Antibody Fv variants against a DUF7673 domain-containing protein

The target was a DUF7673 domain-containing protein from Pseudomonadaceae, or possibly one domain of it. Its site consisted of a largely hydrophobic helical surface and neighboring loops bearing polar residues.

Target sequence: MQTDIDKDIAALEQVWQQVNECQRHREAVSRSGLPALARLVVVAQGHSGQSAVVGRFLLGLYNGPEYPLDLTSLRALDLELHNDCLAVLAMDWSPEREVHELIENGPAIWRAFVKRWG

Starting Fv: VH: QVQLQQSGPRLVRPSQTLSLTCAISGDSVKSNLKFWSWIRQSPSRGLEWLGRTYYLVLWLNDYAVSVKSRITVNPDTSRNQFTLQLNSVTPEDTALYYCARYAYNDDDDDGLEMYWGQGTLVTVSS VL: QSALTQPASVSGSPGQSITISCTGTSSDVLSSGDVSWYQQHPDKAPKVLLYRDSKRPSGVSSRFSGSKSGNTASLTISGLQAEDQADYHCSSEDNRYNYVFGGGTKLTVL

Co-folded model of the target and the binder:
């Protein structure tokens, strides 16, 4: 029946629109998220109180069950660092790659974070 | 062995741009997590960190608040060097300028690797 | 504004121990940052003595030690020697990603 074919076509078009919107979203959050992630990695290599918070944030993204994050600890961060954490979370919403896979030599970097903040 | 060789003019007039170059041998300016920095020293202010450039996923810069509106630090991968540009200089920018590279070797070592250029005394005077 | 305060000068005799202080001008400068210490002889670039509050790079004598308590960091030089006569600088990363130096301390060995 013609009405059933029209419903099938509309369903396929809706799926294609959702896929395209998802891909555009991933590209947008990566544009802000990748610079934010790089800045957070550098901060986590320090030894400040903010370094500890950021380090545990990055470990929580890597392995939440093993390294759970106290969300209220993010309140100790300066606004720019806090916004960087939010940008990385937005990028990690439905990731195609893990955060430590986005960075050259990432596994070694996260091993160091485990030693220091784990 | 990493070596840093500075070059650039030693006299700059007020309101002009101070430009210095730091040539790198024994390492690549694009090496991960190597912080290519500029530091200056004057009798009135002592040592003063100005800014850095470094590569991690992409190029990043950090600049001291006191010069943030006037400073640019750029890498040059083709010549394996990095530069300082400081706009709108005044006599208070007269100082001994150093380039430096530092990095933390955190994997299995608890070490800081730091290398300094030879220093360039820049005078800002009419 | 300068975020770190050091005494302008200190002195000591050979064999003594001396301590150079570095204090943040606001309560969160040193408590939230990593402290480094640099030695600088005349006409030379600074040389790192300590980083991450108390760690020594390879090749730095164990006579140099560091500590941080609250908003004050300290460099201690034990067994003072004539070659220790130099300028000493502390540094820290502040809360806003700005690396800062103290004003420096001239150590005179009597």
């Amino acid at each position: 029946m013609q009405t059933d074919i029209d419903k099938d076509i509309a369903a396929l078009e809706q799926v294609w629109q959702q896929v395209n919107e998802c891909q555009r979203h991933r590209e947008a959050v990566s544009r802000s998220g990748l610079p934010a992630l790089a800045r957070l990695v550098v901060v986590a290599q320090g030894h400040s109180g903010q370094s500890a918070v950021v380090g545990r944030f990055l470990l929580g993204l890597y392995n939440g069950p093993e390294y759970p994050l106290d969300l209220t600890s993010l309140r100790a961060l300066d606004l720019e660092l806090h916004n960087d954490c939010l940008a990385v979370l937005a990028m990690d919403w439905s990731p195609e790659r893990e955060v430590h896979e986005l960075i050259e030599n990432g596994p070694a970097i996260w091993r160091a974070f485990v030693k220091r903040w784990g | 062995q990493v070596q840093l060789q500075q070059s650039g003019p030693r006299l700059v007039r007020p309101s002009q741009t101070l430009s210095l170059t730091c040539a790198i041998s024994g390492d690549s300016v694009k090496s991960n997590l190597k912080f290519w920095s500029w530091i200056r020293q004057s009798p009135s202010r002592g040592l003063e960190w100005l800014g850095r450039t470094y590569y991690l996923v992409l190029w990043l810069n950090d600049y001291a608040v006191s010069v943030k509106s006037r400073i640019t630090v750029n890498p040059d991968t083709s010549r394996n060097q990095f530069t300082l540009q400081l706009n709108s200089v005044t006599p208070e920018d007269t100082a001994l300028y150093y380039c430096a590279r530092y990095a933390y070797n955190d994997d299995d070592d608890d070490g800081l690797e730091m290398y300094w250029g030879q220093g360039t005394l820049v005078t800002v005077s009419s | 504004q300068s975020a770190l305060t050091q005494p302008a000068s200190v002195s000591g005799s050979p064999g003594q121990s001396i301590t150079i202080s570095c204090t943040g001008t606001s309560s969160d400068v040193l408590s939230s940052g990593d402290v480094s210490w640099y030695q600088q002889h005349p006409d030379k670039a600074p040389k790192v003595l300590l980083y991450r509050d108390s760690k020594r790079p390879s090749g730095v004598s164990s006579r140099f030690s560091g500590s941080k308590s609250g908003n004050t960091a300290s460099l201690t030089i034990s067994g003072l020697q004539a070659e220790d006569q130099a300028d000493y600088h502390c540094s820290s990363e502040d809360n806003r990603y700005n690396y800062v130096f103290g004003g420096g301390t001239k150590l005179t060995v009597l």

All structures were predicted, and every binding outcome was computed from the modelled interface rather than measured. Binder residues carry HC (heavy chain) or LC (light chain), and residues without a prefix are the target's. Numbering runs sequentially along each chain and follows no antibody scheme.

In the starting model, CDR-H2 lay against the helix spanning L34 to V42, while LC D34 and LC R52 met the loop residue H47. Each variant was one mutation away from the template, meaning the best design up to that point, and was compared with it.

1. After HC L58I, the predicted interface was less stable. This CDR-H2 leucine had rested against P35, and with isoleucine the complex could not be modelled confidently. The two side chains share size and hydrophobicity but branch at different carbons, which suggested that shape mattered here. Leucine stayed.

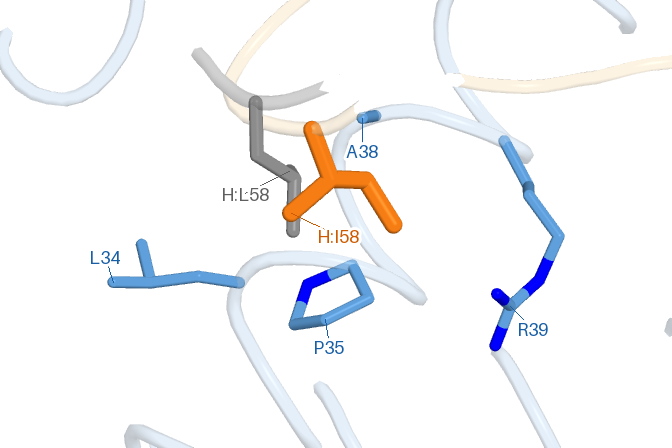
HC L58I is shown with L34, P35, A38 and R39, with the old side chain in gray, the new one in orange and target residues in blue. In every panel, a dashed line is a polar contact in that particular model; the text follows the consensus of the predictions, so the two can differ.

2. Incorporating HC F35Y was predicted to reduce affinity. The CDR-H1 phenylalanine had packed against V42, whereas the variant had no reliable placement on the target. Tyrosine adds only a hydroxyl, which may have been costly to bury beside a valine. The mutation was dropped.

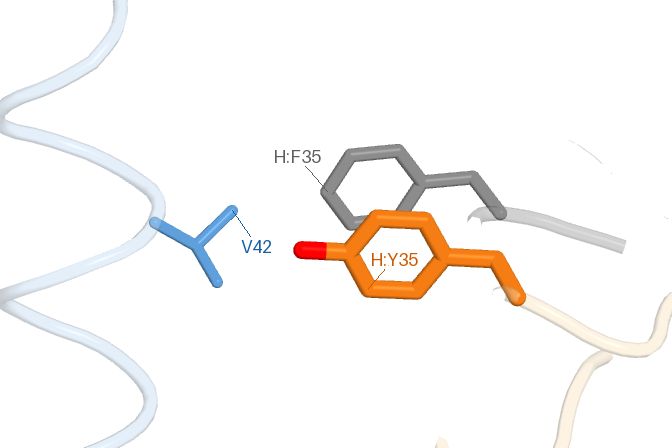
HC F35Y is shown beside target V42.

3. In simulations of the complex, the LC R52D variant was predicted to bind about as favorably as the template. The CDR-L2 arginine had hydrogen-bonded to H47 and the Q45 backbone, but it also sat near the positive charge of R116. Aspartate kept only the packing against H47. Relief from repulsion may have offset the lost bonds, and the template was unchanged.

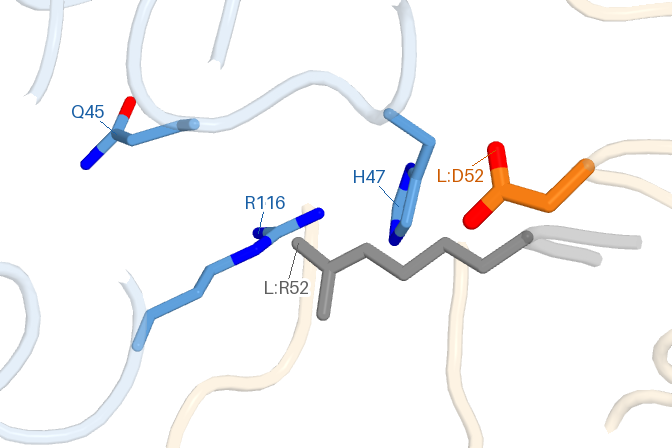
LC R52D is shown with target Q45, H47 and R116.

4. The modelled interface after HC V57I was more stable. Valine at this CDR-H2 position had contacted only L34, while isoleucine also reached L37, A38 and I103. One extra carbon apparently filled more of a hydrophobic recess while preserving the branch next to the backbone. This variant became the template.

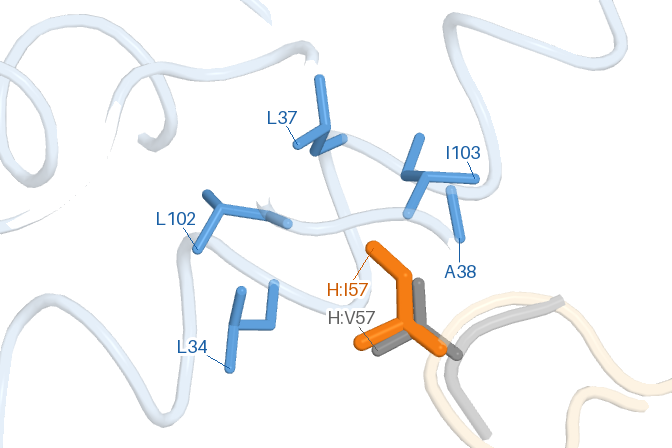
HC V57I is shown among target L34, L37, A38, L102 and I103.

5. Introducing HC L60Y was expected to lower affinity. Tyrosine kept this CDR-H2 position's contacts with A38 and R39 and added a hydrogen bond to the P35 backbone. Elsewhere, new contacts formed with H47, and HC N32 moved its bond from the backbone to the side chain of E104, but HC I57 lost L37. The bulkier ring may have disturbed nearby packing, although the contacts did not clearly explain the result. Leucine was retained.

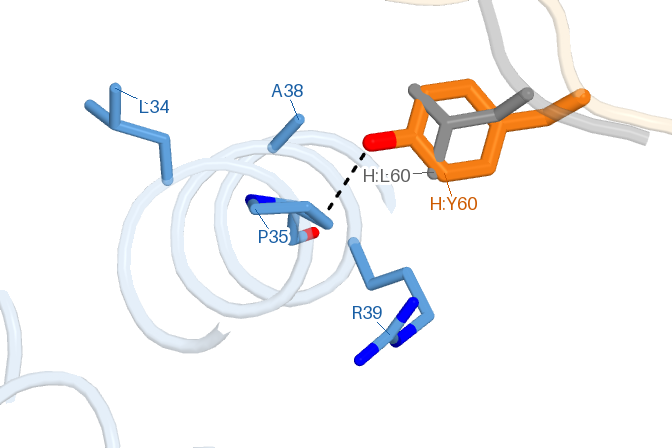
HC L60Y is shown with target L34, P35, A38 and R39.

6. In the computed complex, the LC N98R variant bound more favorably than the template. Neither asparagine nor arginine at this CDR-L3 position made a persistent contact with the target, so the contacts left the gain unexplained. The mutation was carried forward alongside HC V57I.

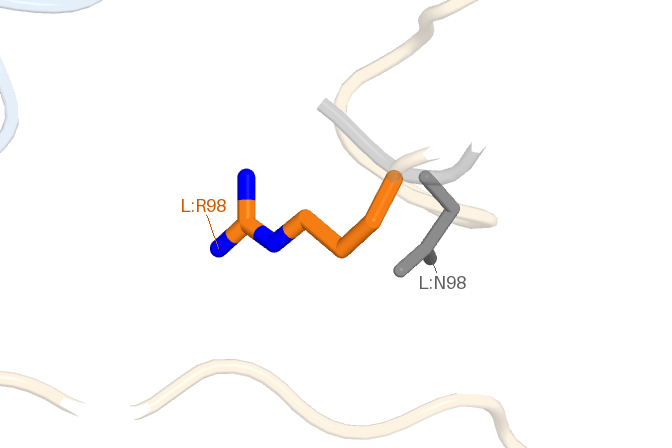
LC N98R is shown with no target residue near enough to draw.

7. With HC L58D, the predicted interface was far less stable. Leucine's contact with P35 gave way to an uncertain binding geometry. A carboxylate is costly to strip of water, and a proline ring offers it no compensation, which probably made aspartate a poorer substitute than isoleucine had been. The variant was set aside.

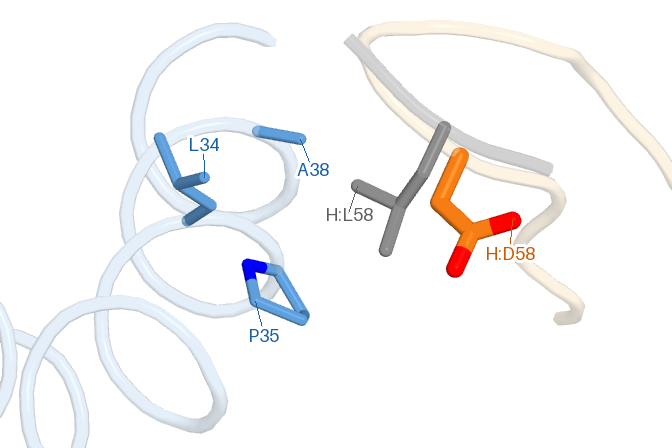
HC L58D is shown near target L34, P35 and A38.

8. Incorporating HC I57L was predicted to reduce affinity sharply. Leucine still touched L34 and I103 but lost L37 and A38. Because the two residues are isomers, the likely cause was the position of the branch, which isoleucine and valine both carry on the beta carbon. The template kept isoleucine.

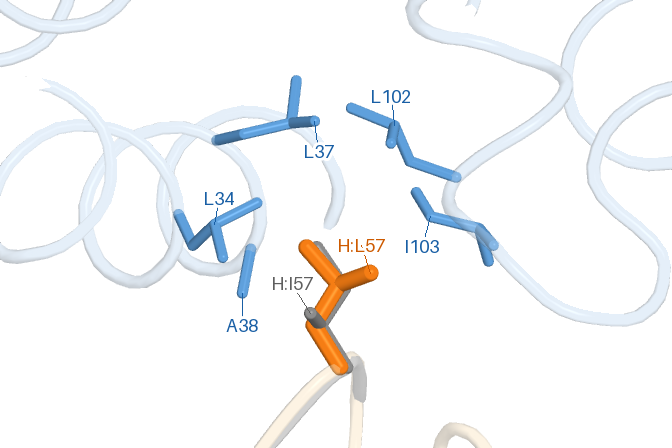
HC I57L is shown among target L34, L37, A38, L102 and I103.

9. In simulations, the HC L33S variant was predicted to bind far less favorably than the template. The CDR-H1 leucine had only grazed V42, Q45 and I109. Serine formed a hydrogen bond to Q45, but LC R52 lost its bond to that residue's backbone and LC N95 lost contact with L81. The new bond apparently could not repay these losses and the smaller nonpolar surface, and serine was not adopted.

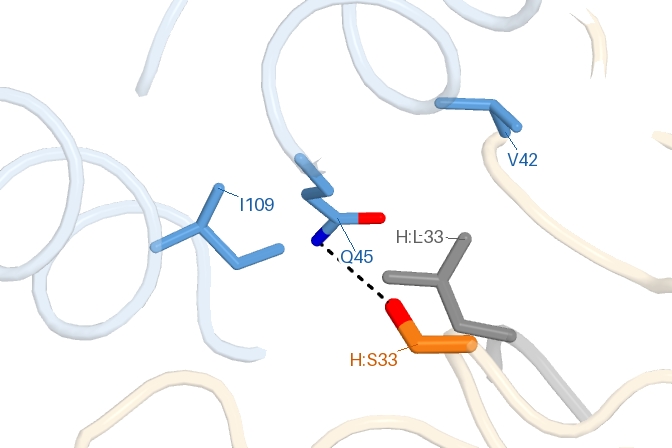
HC L33S is shown with target V42, Q45 and I109.

10. The computed interface after HC L56F was much less stable. This CDR-H2 leucine had nestled among A38, V41 and I103, and the phenylalanine variant yielded no trustworthy arrangement of the complex. A rigid aromatic ring may have been too large for that space. The template stood.

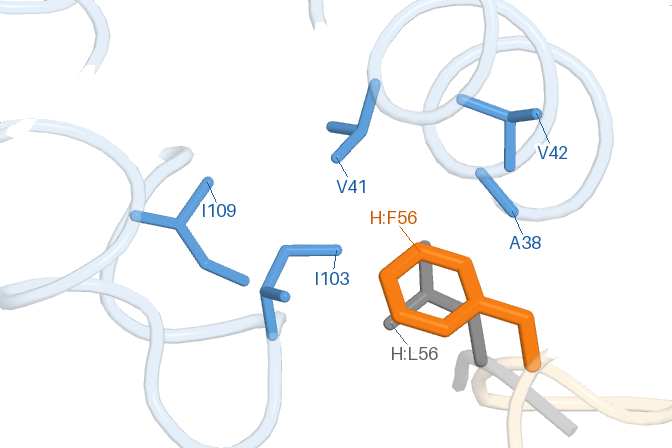
HC L56F is shown among target A38, V41, V42, I103 and I109.

11. Introducing LC D34L was expected to weaken binding greatly. The CDR-L1 aspartate had packed against H47 and, in this template, hydrogen-bonded to its backbone. Leucine preserved only the packing. LC R52 also lost its Q45 bond and H47 packing, while LC Y97 replaced LC N95 against L81. This target loop seemed to need a polar partner, and aspartate stayed.

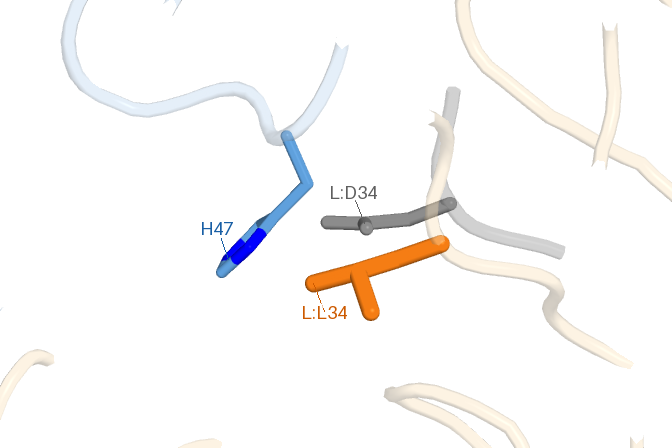
LC D34L is shown at target H47, with the old binder laid onto the new pose.

12. When modelled with the target, the HC L33K variant bound far less favorably than the template. Leucine had brushed V42, Q45 and I109, but no dependable model emerged with lysine. Taken with the serine result, this suggested that even a lightly contacting position could need a nonpolar side chain. Leucine was kept.

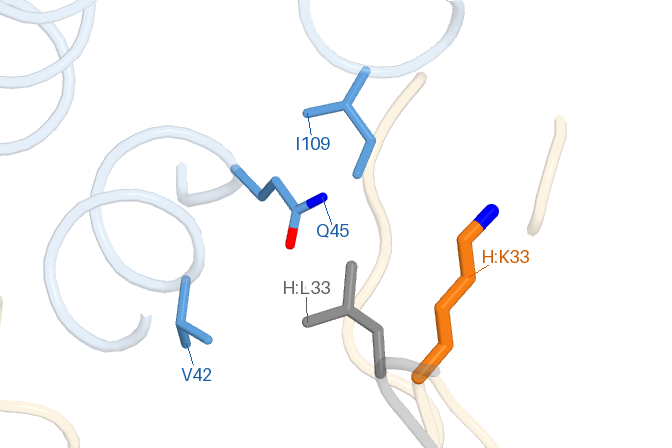
HC L33K is shown with target V42, Q45 and I109.

13. After LC D94E, the predicted interface was more stable. The CDR-L3 aspartate had made no lasting target contact, and the longer glutamate only just reached Q50. The larger change was in CDR-H3, where HC D110 gained packing and a hydrogen bond with H47, plus a salt bridge to R116. Meanwhile HC N32, LC D34 and LC R52 lost bonds to the backbones of E104, H47 and Q45, respectively. The benefit was therefore probably indirect, and the mutation joined the template.

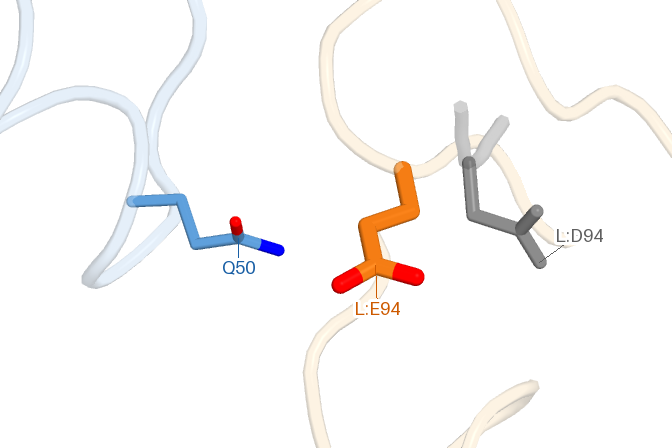
LC D94E is shown near target Q50.

14. Incorporating HC L56F into this newer template was predicted to reduce affinity. The ring retained leucine's contacts with A38, V41 and I103 and added I109, and LC E94 gained a hydrogen bond to Q50. However, HC I57 lost L34 and HC L60 lost A38. Phenylalanine seemed to fit only at its neighbors' expense, and it was again rejected.

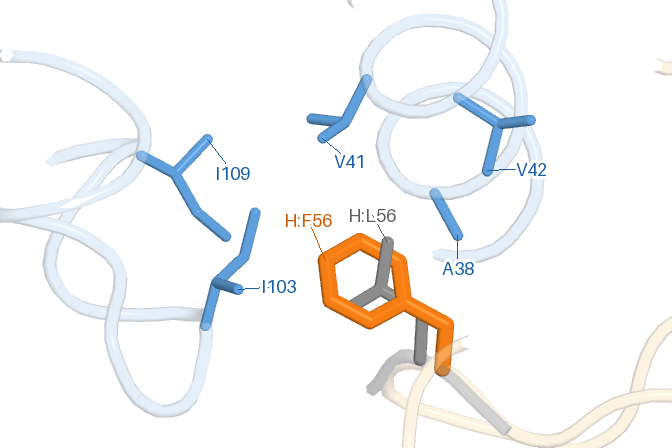
HC L56F is shown with target A38, V41, V42, I103 and I109.

15. In simulations of the complex, the HC Y54S variant was predicted to bind less favorably than the template. The CDR-H2 tyrosine had leaned on V42, which serine scarcely reached, and the binder shifted. HC L33 settled against V41, Q45 and I109, but HC I57 lost L37 and I103, and HC D110 lost its hydrogen bond to H47. The large ring likely helped to set the docking position, and it was retained.

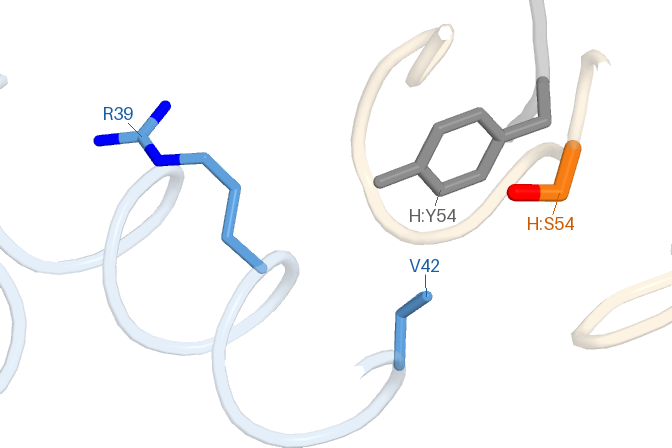
HC Y54S is shown with target R39 and V42.

16. The modelled interface after LC E94T was less stable. Threonine lost the light touch on Q50, and HC D110 let go of H47. LC D34 and LC R52 regained their earlier bonds to the target backbone, with the arginine again near the like-charged R116. This partial reversal supported the idea that glutamate, longer than both aspartate and threonine, favored a different arrangement around H47. Glutamate stayed.

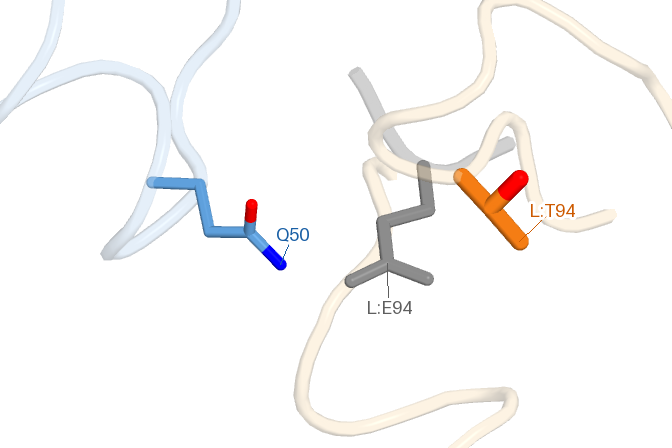
LC E94T is shown near target Q50.

The best design combined HC V57I with LC D94E/N98R. It was predicted to bind far more favorably than the starting Fv, and its interface was modelled with confidence.

Final Fv: VH: QVQLQQSGPRLVRPSQTLSLTCAISGDSVKSNLKFWSWIRQSPSRGLEWLGRTYYLILWLNDYAVSVKSRITVNPDTSRNQFTLQLNSVTPEDTALYYCARYAYNDDDDDGLEMYWGQGTLVTVSS VL: QSALTQPASVSGSPGQSITISCTGTSSDVLSSGDVSWYQQHPDKAPKVLLYRDSKRPSGVSSRFSGSKSGNTASLTISGLQAEDQADYHCSSEENRYRYVFGGGTKLTVL

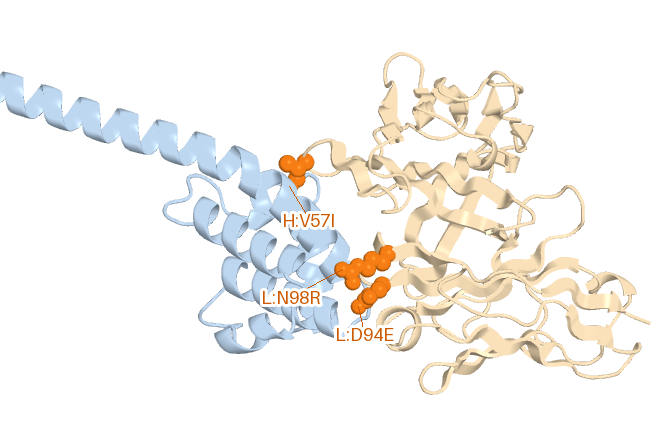
The whole final complex is shown with the target in pale blue, the binder in pale orange and side chains that differ from the start as orange spheres.

On the target's helix, the predictions favored a closely fitted hydrophobic surface, supplied mainly by CDR-H2. That meant leucine at HC 56 against A38, V41 and I103, isoleucine at HC 57 against L34, L37, A38 and I103, and leucines at HC 58 and HC 60 covering P35, A38 and R39. The rings of HC F35 and HC Y54 were preferred against V42, with nonpolar HC L33 nearby.

Around H47, the predictions favored polar partners, namely LC D34 and HC D110, the latter also paired with R116. LC 52 accepted either charge in the starting design. Glutamate at LC 94 and arginine at LC 98 were preferred despite little or no direct contact. LC N95, LC R96 and LC Y97 met the stretch from V43 to S48, but like HC D110 they were never varied.

The models disfavored aromatic rings in place of the leucines at HC 56 and HC 60, swaps between leucine and isoleucine at HC 57 and HC 58, added polarity or charge on the hydrophobic face, a small residue at HC 54, and a nonpolar one at LC 34. An added contact was no guarantee of better predicted binding when other residues lost theirs.